The starting design is a nanobody modelled against a MobA-like NTP transferase domain-containing protein from Halobacteria. All structures here are computed, and every verdict on binding comes from prediction rather than measurement.

Target: MCGGRGTRLDTEKEKPLYPVAGRPMVDFVLDALDASRVDSVTAAVTPATPDTAAHLDAHPADVDLLETPGAGYVADLGVALDAVDSPVLTVAADLPLLDAIAVDRVLALSVTDSVQVCVPAALKRRLGASADTTYERDGRELAPTGVNVVADADTETMHLSYDARYAVNVNRRTDAALAEALL

Starting binder: QVQLVESGGGLVQAGGSLRLSCAASGRLNDDSSMGWFRQAPGKERDIVAAILGDDGILYYADSVKGRFTISRDNAKNTVYLQMNSLKPEDTAVYYCNANWLSADNGMFKRSWGQGTQVTVSS

This is the structural model for those sequences.
């Protein structure tokens, strides 16, 4: 999902193109997906991310581009899901620590359920990562990672992980510095 | 969960009009989307029209632009499809769709209605 403008990063760059260790952060996610067991990669781009679309079109990985309306996460994901076969692994473009092993672990969880990968908010805070969105579940504060499986069935599974590869979403410059330190 | 109930389908002559309704039961967040899809016999389900997000951005398939109008009544949690100048090619089962984030865990959710038949005779 490649729709962000990066306003919290104090940059005029599109969020997926924000550099981490001198590379656009979307490229780390693409490398992880390309080296994983996924069959194909589709990048959802919006009218707000034309430079990201051009970057992805030139990228050596085999990535299909899909234009989405730029109407927010829910609407854009809905359009993307209509264009691809279910189940679908959905990944935020702001996870530069993600790798193929972490992707394949999620793919092994279930083929019938929708899956949300969460980490403890405490893990994010101990790492020094931002934790802007959290939910309480069974007395625990959990942060969604932006790594999900969307399936057709109504059944869902929350997968709790303590793995830092899911825990650093780059929303602020301090998150980018953290990701660089952990790469 | 959110249940979706379509109504307003039927048989109409070419050039006629129908108005479809889809009532949602359950919780929808402000940034939800609702829309209409259709599936003709032996064809894949295709998007017809949608109201996207809190800002109410409207989407129409090219084949229905200028003939169909989507609208929403937030107080009734209902979306409508006004179908004018109907053609035999519009014959299909029309499905309502909703997408939202669960308030409990932020998980992406979607729901489909059971469908309503629209038949346009020549």
């Amino acid at each position: 999902m490649c729709g962000g403008r990066g306003t919290r990063l104090d940059t005029e760059k599109e969020k997926p193109l924000y550099p981490v260790a001198g590379r656009p952060m979307v490229d780390f996610v693409l490398d992880a997906l390309d080296a994983s067991r996924v069959d194909s990669v589709t990048a959802a781009v919006t009218p707000a991310t034309p430079d990201t679309a051009a970057h992805l079109d030139a990228h050596p990985a085999d990535v299909d581009l899909l234009e989405t309306p730029g109407a927010g996460y829910v609407a854009d994901l809905g359009v993307a899901l209509d264009a691809v076969d279910s189940p679908v692994l959905t990944v935020a473009a702001d996870l530069p620590l993600l790798d193929a092993i972490a992707v394949d672990r999620v793919l092994a969880l279930s083929v019938t359920d929708s899956v949300q990968v969460c980490v403890p908010a405490a893990l994010k805070r101990r790492l020094g990562a931002s934790a802007d969105t959290t939910y309480e579940r069974d007395g625990r504060e959990l942060a969604p990672t932006g790594v999900n499986v969307v399936a057709d069935a109504d059944t869902e599974t929350m997968h709790l992980s303590y793995d830092a590869r899911y825990a650093v979403n780059v929303n602020r410059r301090t998150d980018a510095a953290l990701a660089e330190a952990l790469l | 969960q959110v249940q979706l109930v379509e109504s307003g389908g039927g048989l109409v002559q070419a050039g006629g009009s129908l108005r479809l309704s889809c009532a949602a039961s359950g919780r929808l967040n402000d940034d939800s989307s609702m829309g209409w899809f259709r599936q003709a016999p032996g064809k894949e389900r295709d998007i017809v029209a949608a109201i996207l997000g809190d800002d109410g951005i409207l989407y129409y398939a090219d084949s229905v632009k200028g003939r169909f109008t989507i609208s929403r009544d937030n107080a009734k949690n209902t979306v409508y499809l006004q179908m004018n100048s109907l053609k035999p090619e519009d014959t299909a089962v029309y499905y309502c769709n909703a997408n939202w984030l669960s308030a409990d865990n932020g998980m992406f959710k979607r729901s489909w209605g059971q469908g309503t038949q629209v038949t346009v005779s020549s």

Numbering runs sequentially along each chain, not by an antibody scheme. The binder's CDR3 makes most of the contacts. Its L101 lies against target Y73 and V74, and its F108 against V74, L77 and L81, all helical residues. Binder M107 covers target strand residues S114, V115, Q116 and E156, while binder N105 forms a backbone hydrogen bond with Q116. Binder K109 makes a salt bridge with target E156, and binder R110 makes one with D82 while leaning on L81.

In CDR2, L52 meets target P69, A71 and A75, and I57 meets A71. Framework F37 rests against target D82. This design is the current lead until a mutant surpasses it.

For binding to the target, N99D/L101R/K109Y is predicted to be very harmful. No reliable bound arrangement emerges. Binder N99 only grazes target V74 and G78, but the other edits put a charge on the Y73/V74 patch and remove the charge paired with E156. Either could plausibly explain the loss.

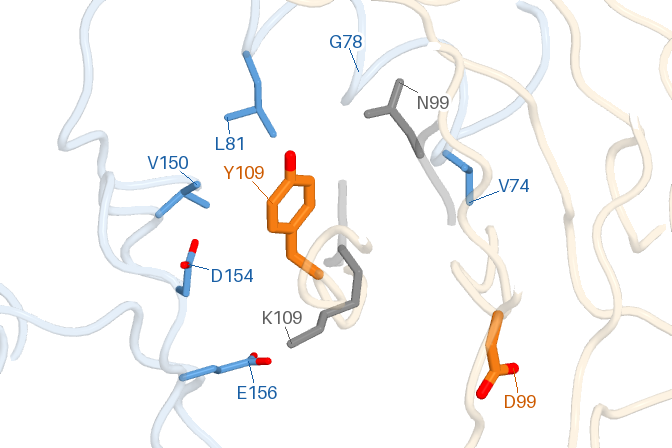
K109Y and N99D near target V74, G78, D154 and E156, with old side chains gray, new ones orange and target residues blue. Dashes in these pictures mark polar contacts in a single prediction; the discussion ignores those that don't recur across predictions.

The predicted consequence of I57Y/D104F/M107H is greatly weakened binding. The model cannot settle on a complex. Binder I57, beside target A71, and D104, skimming Y135 and E136, both become bulky aromatics. At 107, a flexible methionine gives way to a rigid, polar ring that may fit the target's strands poorly, though no edit can be singled out.

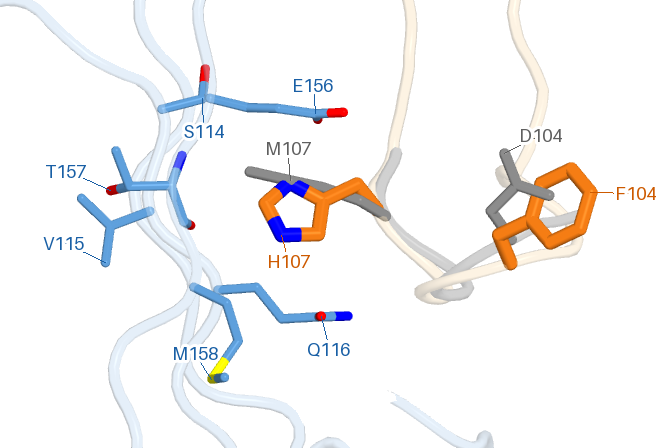
M107H and D104F with target S114, V115, Q116 and E156.

In the D55E/I57L/K109R mutant, the modelled interaction is strengthened. Binder R109 keeps the salt bridge to target E156 and adds a hydrogen bond to the backbone of loop residue D154. Arginine's broad guanidinium group suits such double duty. Binder L57 contacts target P69 in place of A71, position 55 makes no lasting contact either way, and binder F108 gains G78 and V150. The credit cannot be divided, and all three edits pass into the current lead.

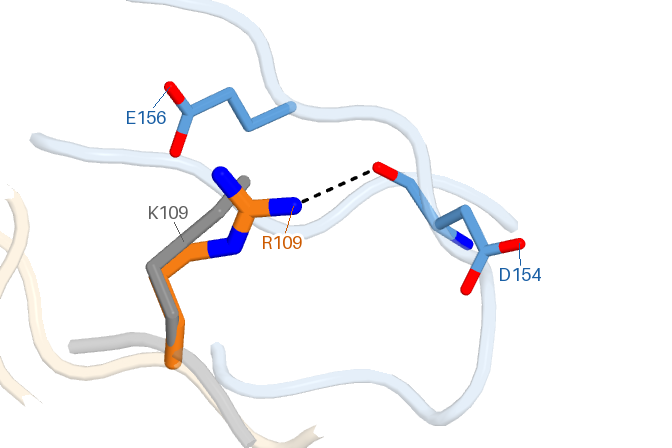
K109R with target D154 and E156.

Carrying R110M, the binder is predicted to be far weaker than the current lead. It has no dependable placement on the target. Methionine could mimic the arginine's hydrocarbon stem against target L81, but it cannot pair with D82. Since this edit comes alone, it suggests that the charged tip is an anchor.

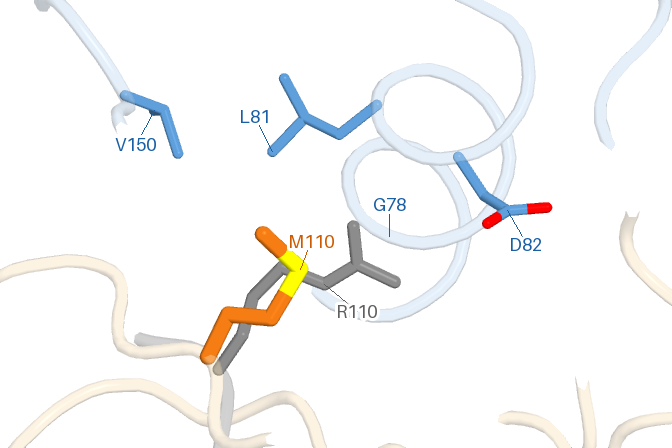
R110M with target G78, L81, D82 and V150.

The expected effect of L57I/N99D/R109K is that binding gets neither stronger nor weaker. Binder K109 still pairs with target E156 but loses D154, I57 only brushes P69 and A71, and D99 grazes V74 and G78 as asparagine does. Binder N105 also loses a hydrogen bond to target E156, and binder F108 loses V150. The contacts thin out at no net predicted cost, and the current lead stays.

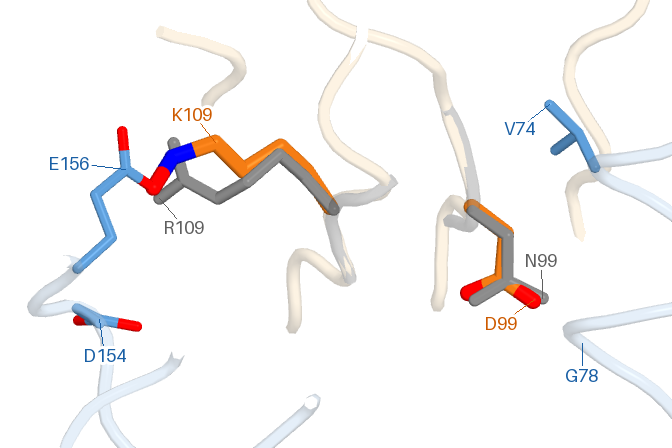
R109K and N99D with target V74, G78, D154 and E156.

For predicted binding, F108W is severely harmful. In the current lead, binder F108 nestles among target V74, L77, G78, L81 and V150, whereas the mutant yields no trustworthy complex. Tryptophan is also aromatic and largely hydrophobic, so the likely trouble is that its larger ring does not fit this pocket.

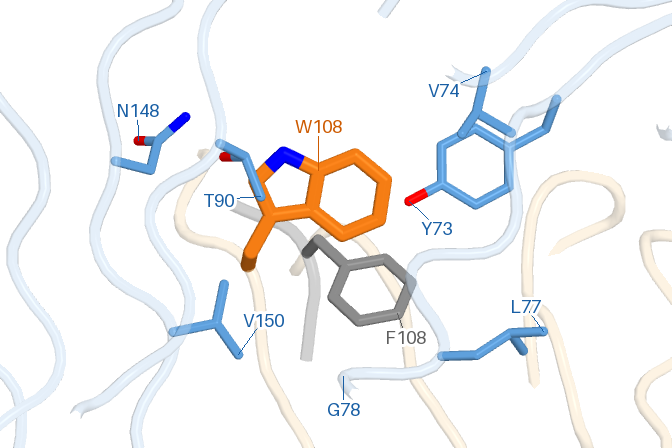
F108W with target Y73, V74, L77, G78 and V150.

The computed consequence of D54V/F108I/R110K is sharply weakened binding. The binding mode becomes uncertain. Binder D54 has no regular partner, so suspicion falls on the other edits. Branched isoleucine may not fill the space of a flat ring, and lysine may not reproduce arginine's geometry at target D82.

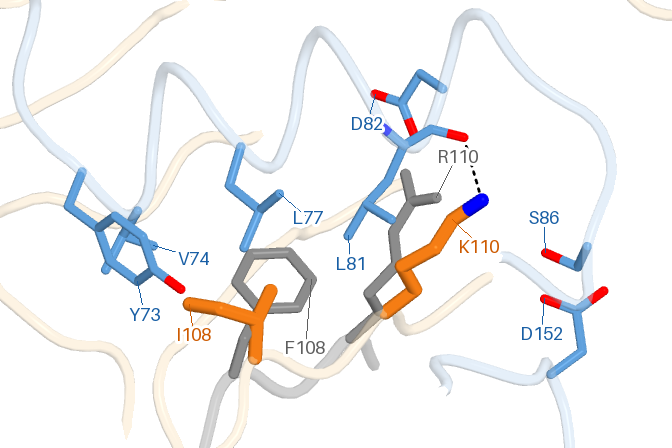
F108I and R110K with target V74, L77, L81 and D82.

In the N99D mutant, the predicted interaction is strengthened. Before and after, this CDR3 residue only grazes target V74 and G78, so the contacts do not explain the gain. N99D joins the current lead. Its neutral showing alongside L57I/R109K now suggests that those reversions together offset its benefit.

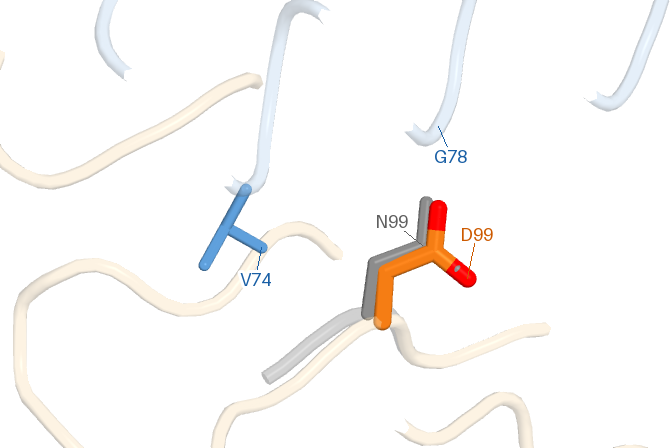
N99D with target V74 and G78.

Carrying S33D/R109E/R110K, the binder is expected to be much weaker than the current lead. No credible complex forms in the model. Reversing the charge at binder 109 would set an acid against target E156 and D154, a likely repulsion. The mutant also alters the arginine paired with target D82 and adds an acid in CDR1 near V74 and A75.

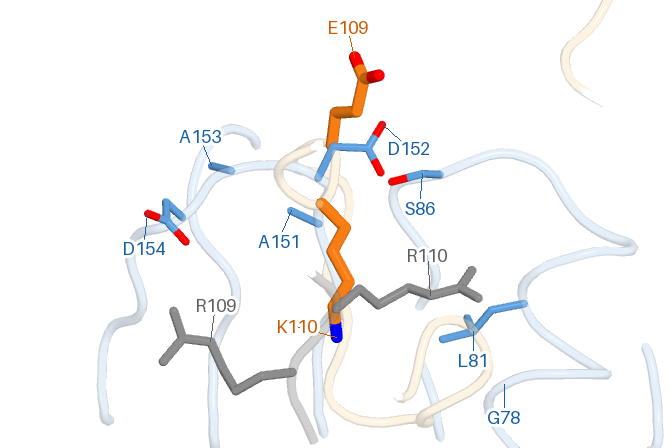
R109E and R110K laid onto the earlier design's pose, with target L81, D152 and D154.

The modelled effect of W100Y is to leave binding about the same. Either ring makes only glancing contact with target V74, which may explain the tolerance. Binder R110 loses its contact with target L81 without evident penalty. The current lead keeps W100.

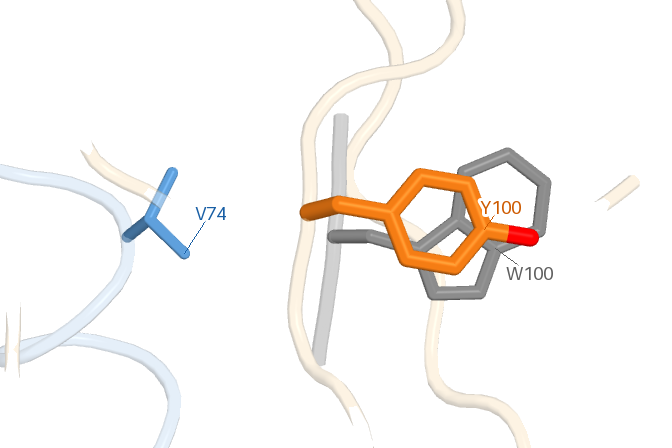
W100Y with target V74.

For binding, S32N/L101P/R110L is computed to be highly damaging. The model finds no convincing fit. Binder S32 is marginal to target V74, but proline at 101 shortens the side chain covering Y73 and V74 and constrains the CDR3 backbone. Leucine at 110, like methionine, offers D82 no charge.

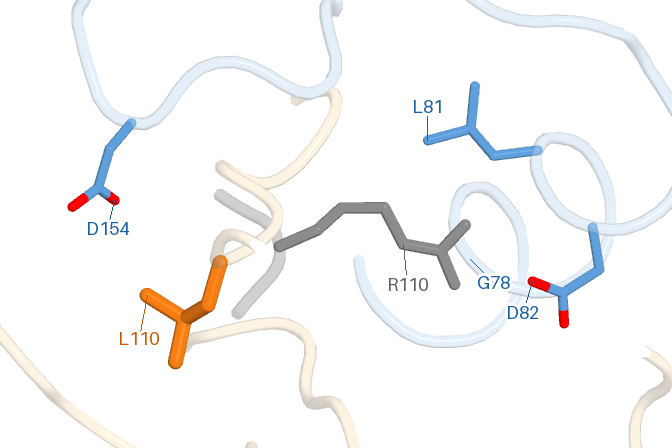
R110L laid onto the earlier design's pose, with target G78, L81, D82 and D154.

The predicted consequence of S33V/M107L/F108Y is a steep loss of binding. The nanobody's position is left unresolved, although the edits look mild. Valine enlarges a residue bordering target V74 and A75, and leucine adds a branch where methionine lies along the strands. Tyrosine brings a hydroxyl to the mostly nonpolar pocket of binder F108. Shape or polarity could be responsible.

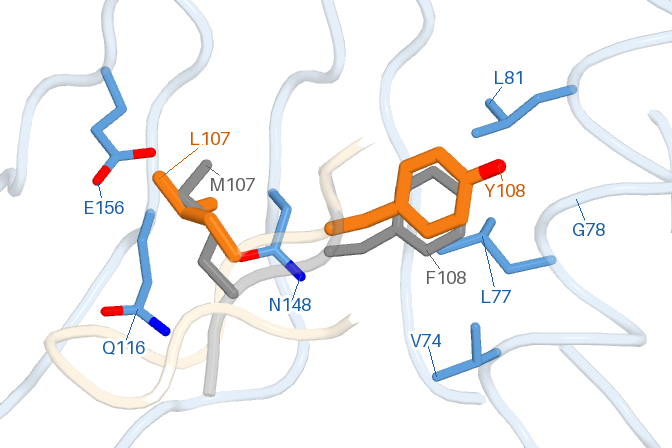
F108Y and M107L with target V74, L77, L81, Q116 and E156.

In the D31L/N105Y/R110H mutant, the modelled interaction is greatly weakened. No well-defined complex remains. Binder D31 merely skims target V74, but N105 lies against Y135 and hydrogen bonds with Q116 and E156, an arrangement that tyrosine may crowd. Histidine at 110, shorter and mostly uncharged, is probably a poor partner for target D82.

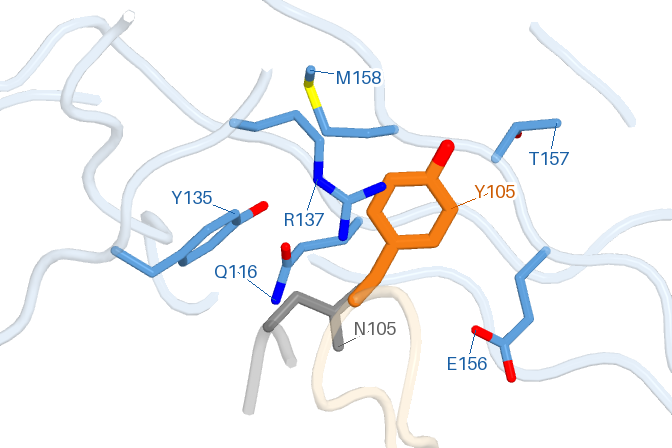
N105Y with target Q116, Y135 and E156.

Carrying S33A/D104L/M107F, the binder is predicted to fall far below the current lead. Its docking is again unreliable. Binder S33 and D104 touch the target only lightly, at V74/A75 and Y135 respectively, so the larger suspect is a stiff ring replacing M107 over the strands. This remains an inference, because M107 is not changed alone.

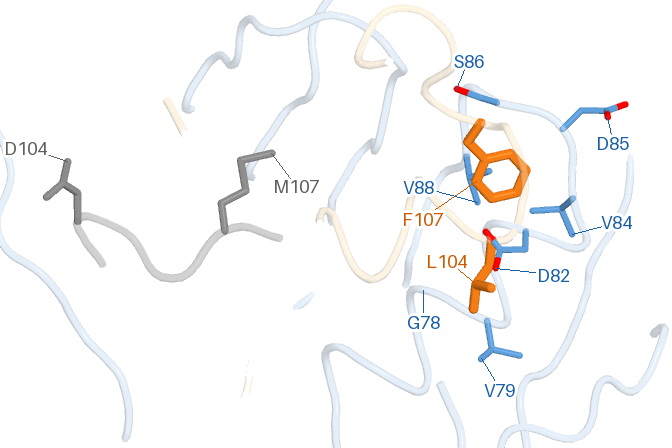
M107F and D104L laid onto the earlier design's pose, with target G78, V79, D82 and V84.

The likely effect of D30S is that predicted binding neither rises nor falls. Neither side chain at this CDR1 position keeps contact with the target, so the charge appears dispensable. The edit is not carried forward.

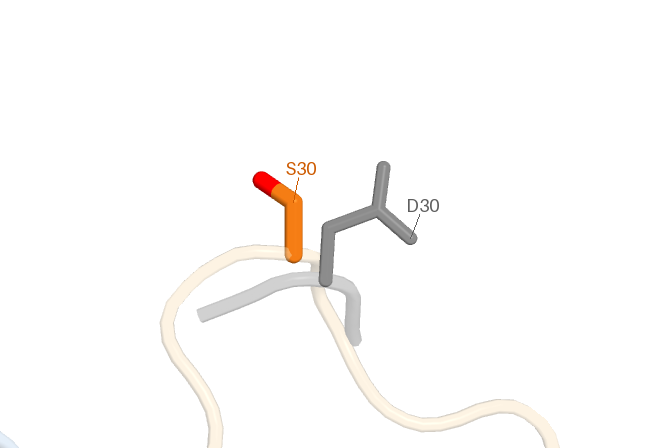
D30S, with no target residue close enough to be drawn.

For binding to the target, N29P/G56A/W100Y is predicted to be beneficial. Binder positions 29 and 56 stay clear of the target, and Y100 grazes V74 as tryptophan does. Binder F108 loses target V150 and binder R110 loses L81, so the contacts do not explain the gain. W100Y alone is neutral, which points to the other edits or the combination. Proline and alanine may steady CDR1 and CDR2 by restricting their backbones. All three edits are kept.

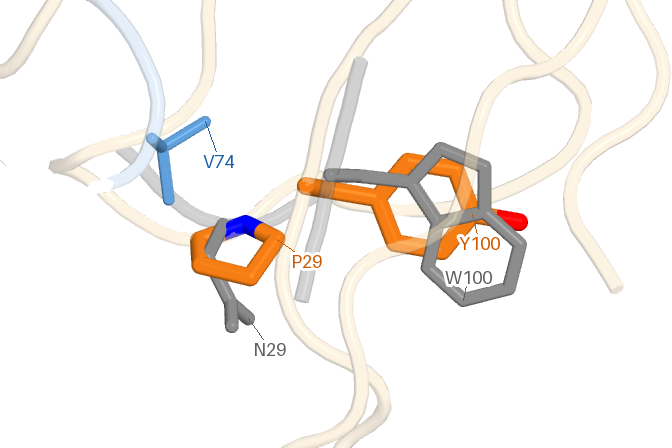
W100Y and N29P with target V74.

This last mutant is the best overall. It carries N29P/D55E/G56A/I57L/N99D/W100Y/K109R, has a confidently modelled interface, and is predicted to bind far better than the start.

Final binder: QVQLVESGGGLVQAGGSLRLSCAASGRLPDDSSMGWFRQAPGKERDIVAAILGDEALLYYADSVKGRFTISRDNAKNTVYLQMNSLKPEDTAVYYCNADYLSADNGMFRRSWGQGTQVTVSS

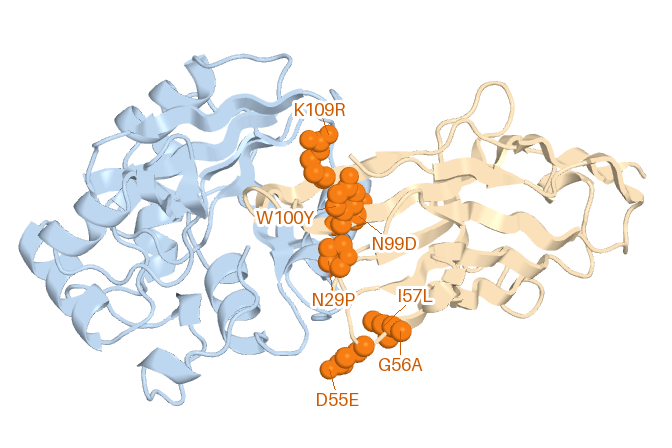
The whole final complex, with the target pale blue, the binder pale orange and side chains that differ from the start as orange spheres.

The predictions favor a CDR3 that lays hydrophobic side chains on the target's helix and positive ones beside its acids. The clearest preferences are phenylalanine at binder 108, among target V74, L77, G78 and L81, and arginine at binder 110, which ends up pairing with D82 and hydrogen bonding to the backbone of G78. Binder 109 appears to need a positive charge for target E156, with arginine also reaching D154.

On evidence from combined edits only, the models favor keeping leucine at binder 101 for target Y73 and V74, a small polar asparagine at 105, and flexible methionine at 107 over the strands. Binder L57 on target P69 and binder F37 on D82 complete the interface. Avoid enlarging the ring at 108 or removing the charge at 110, and be wary of even conservative swaps in this core. Further predicted gains come from positions with little or no contact, notably aspartate at 99 and the N29P/G56A/W100Y set.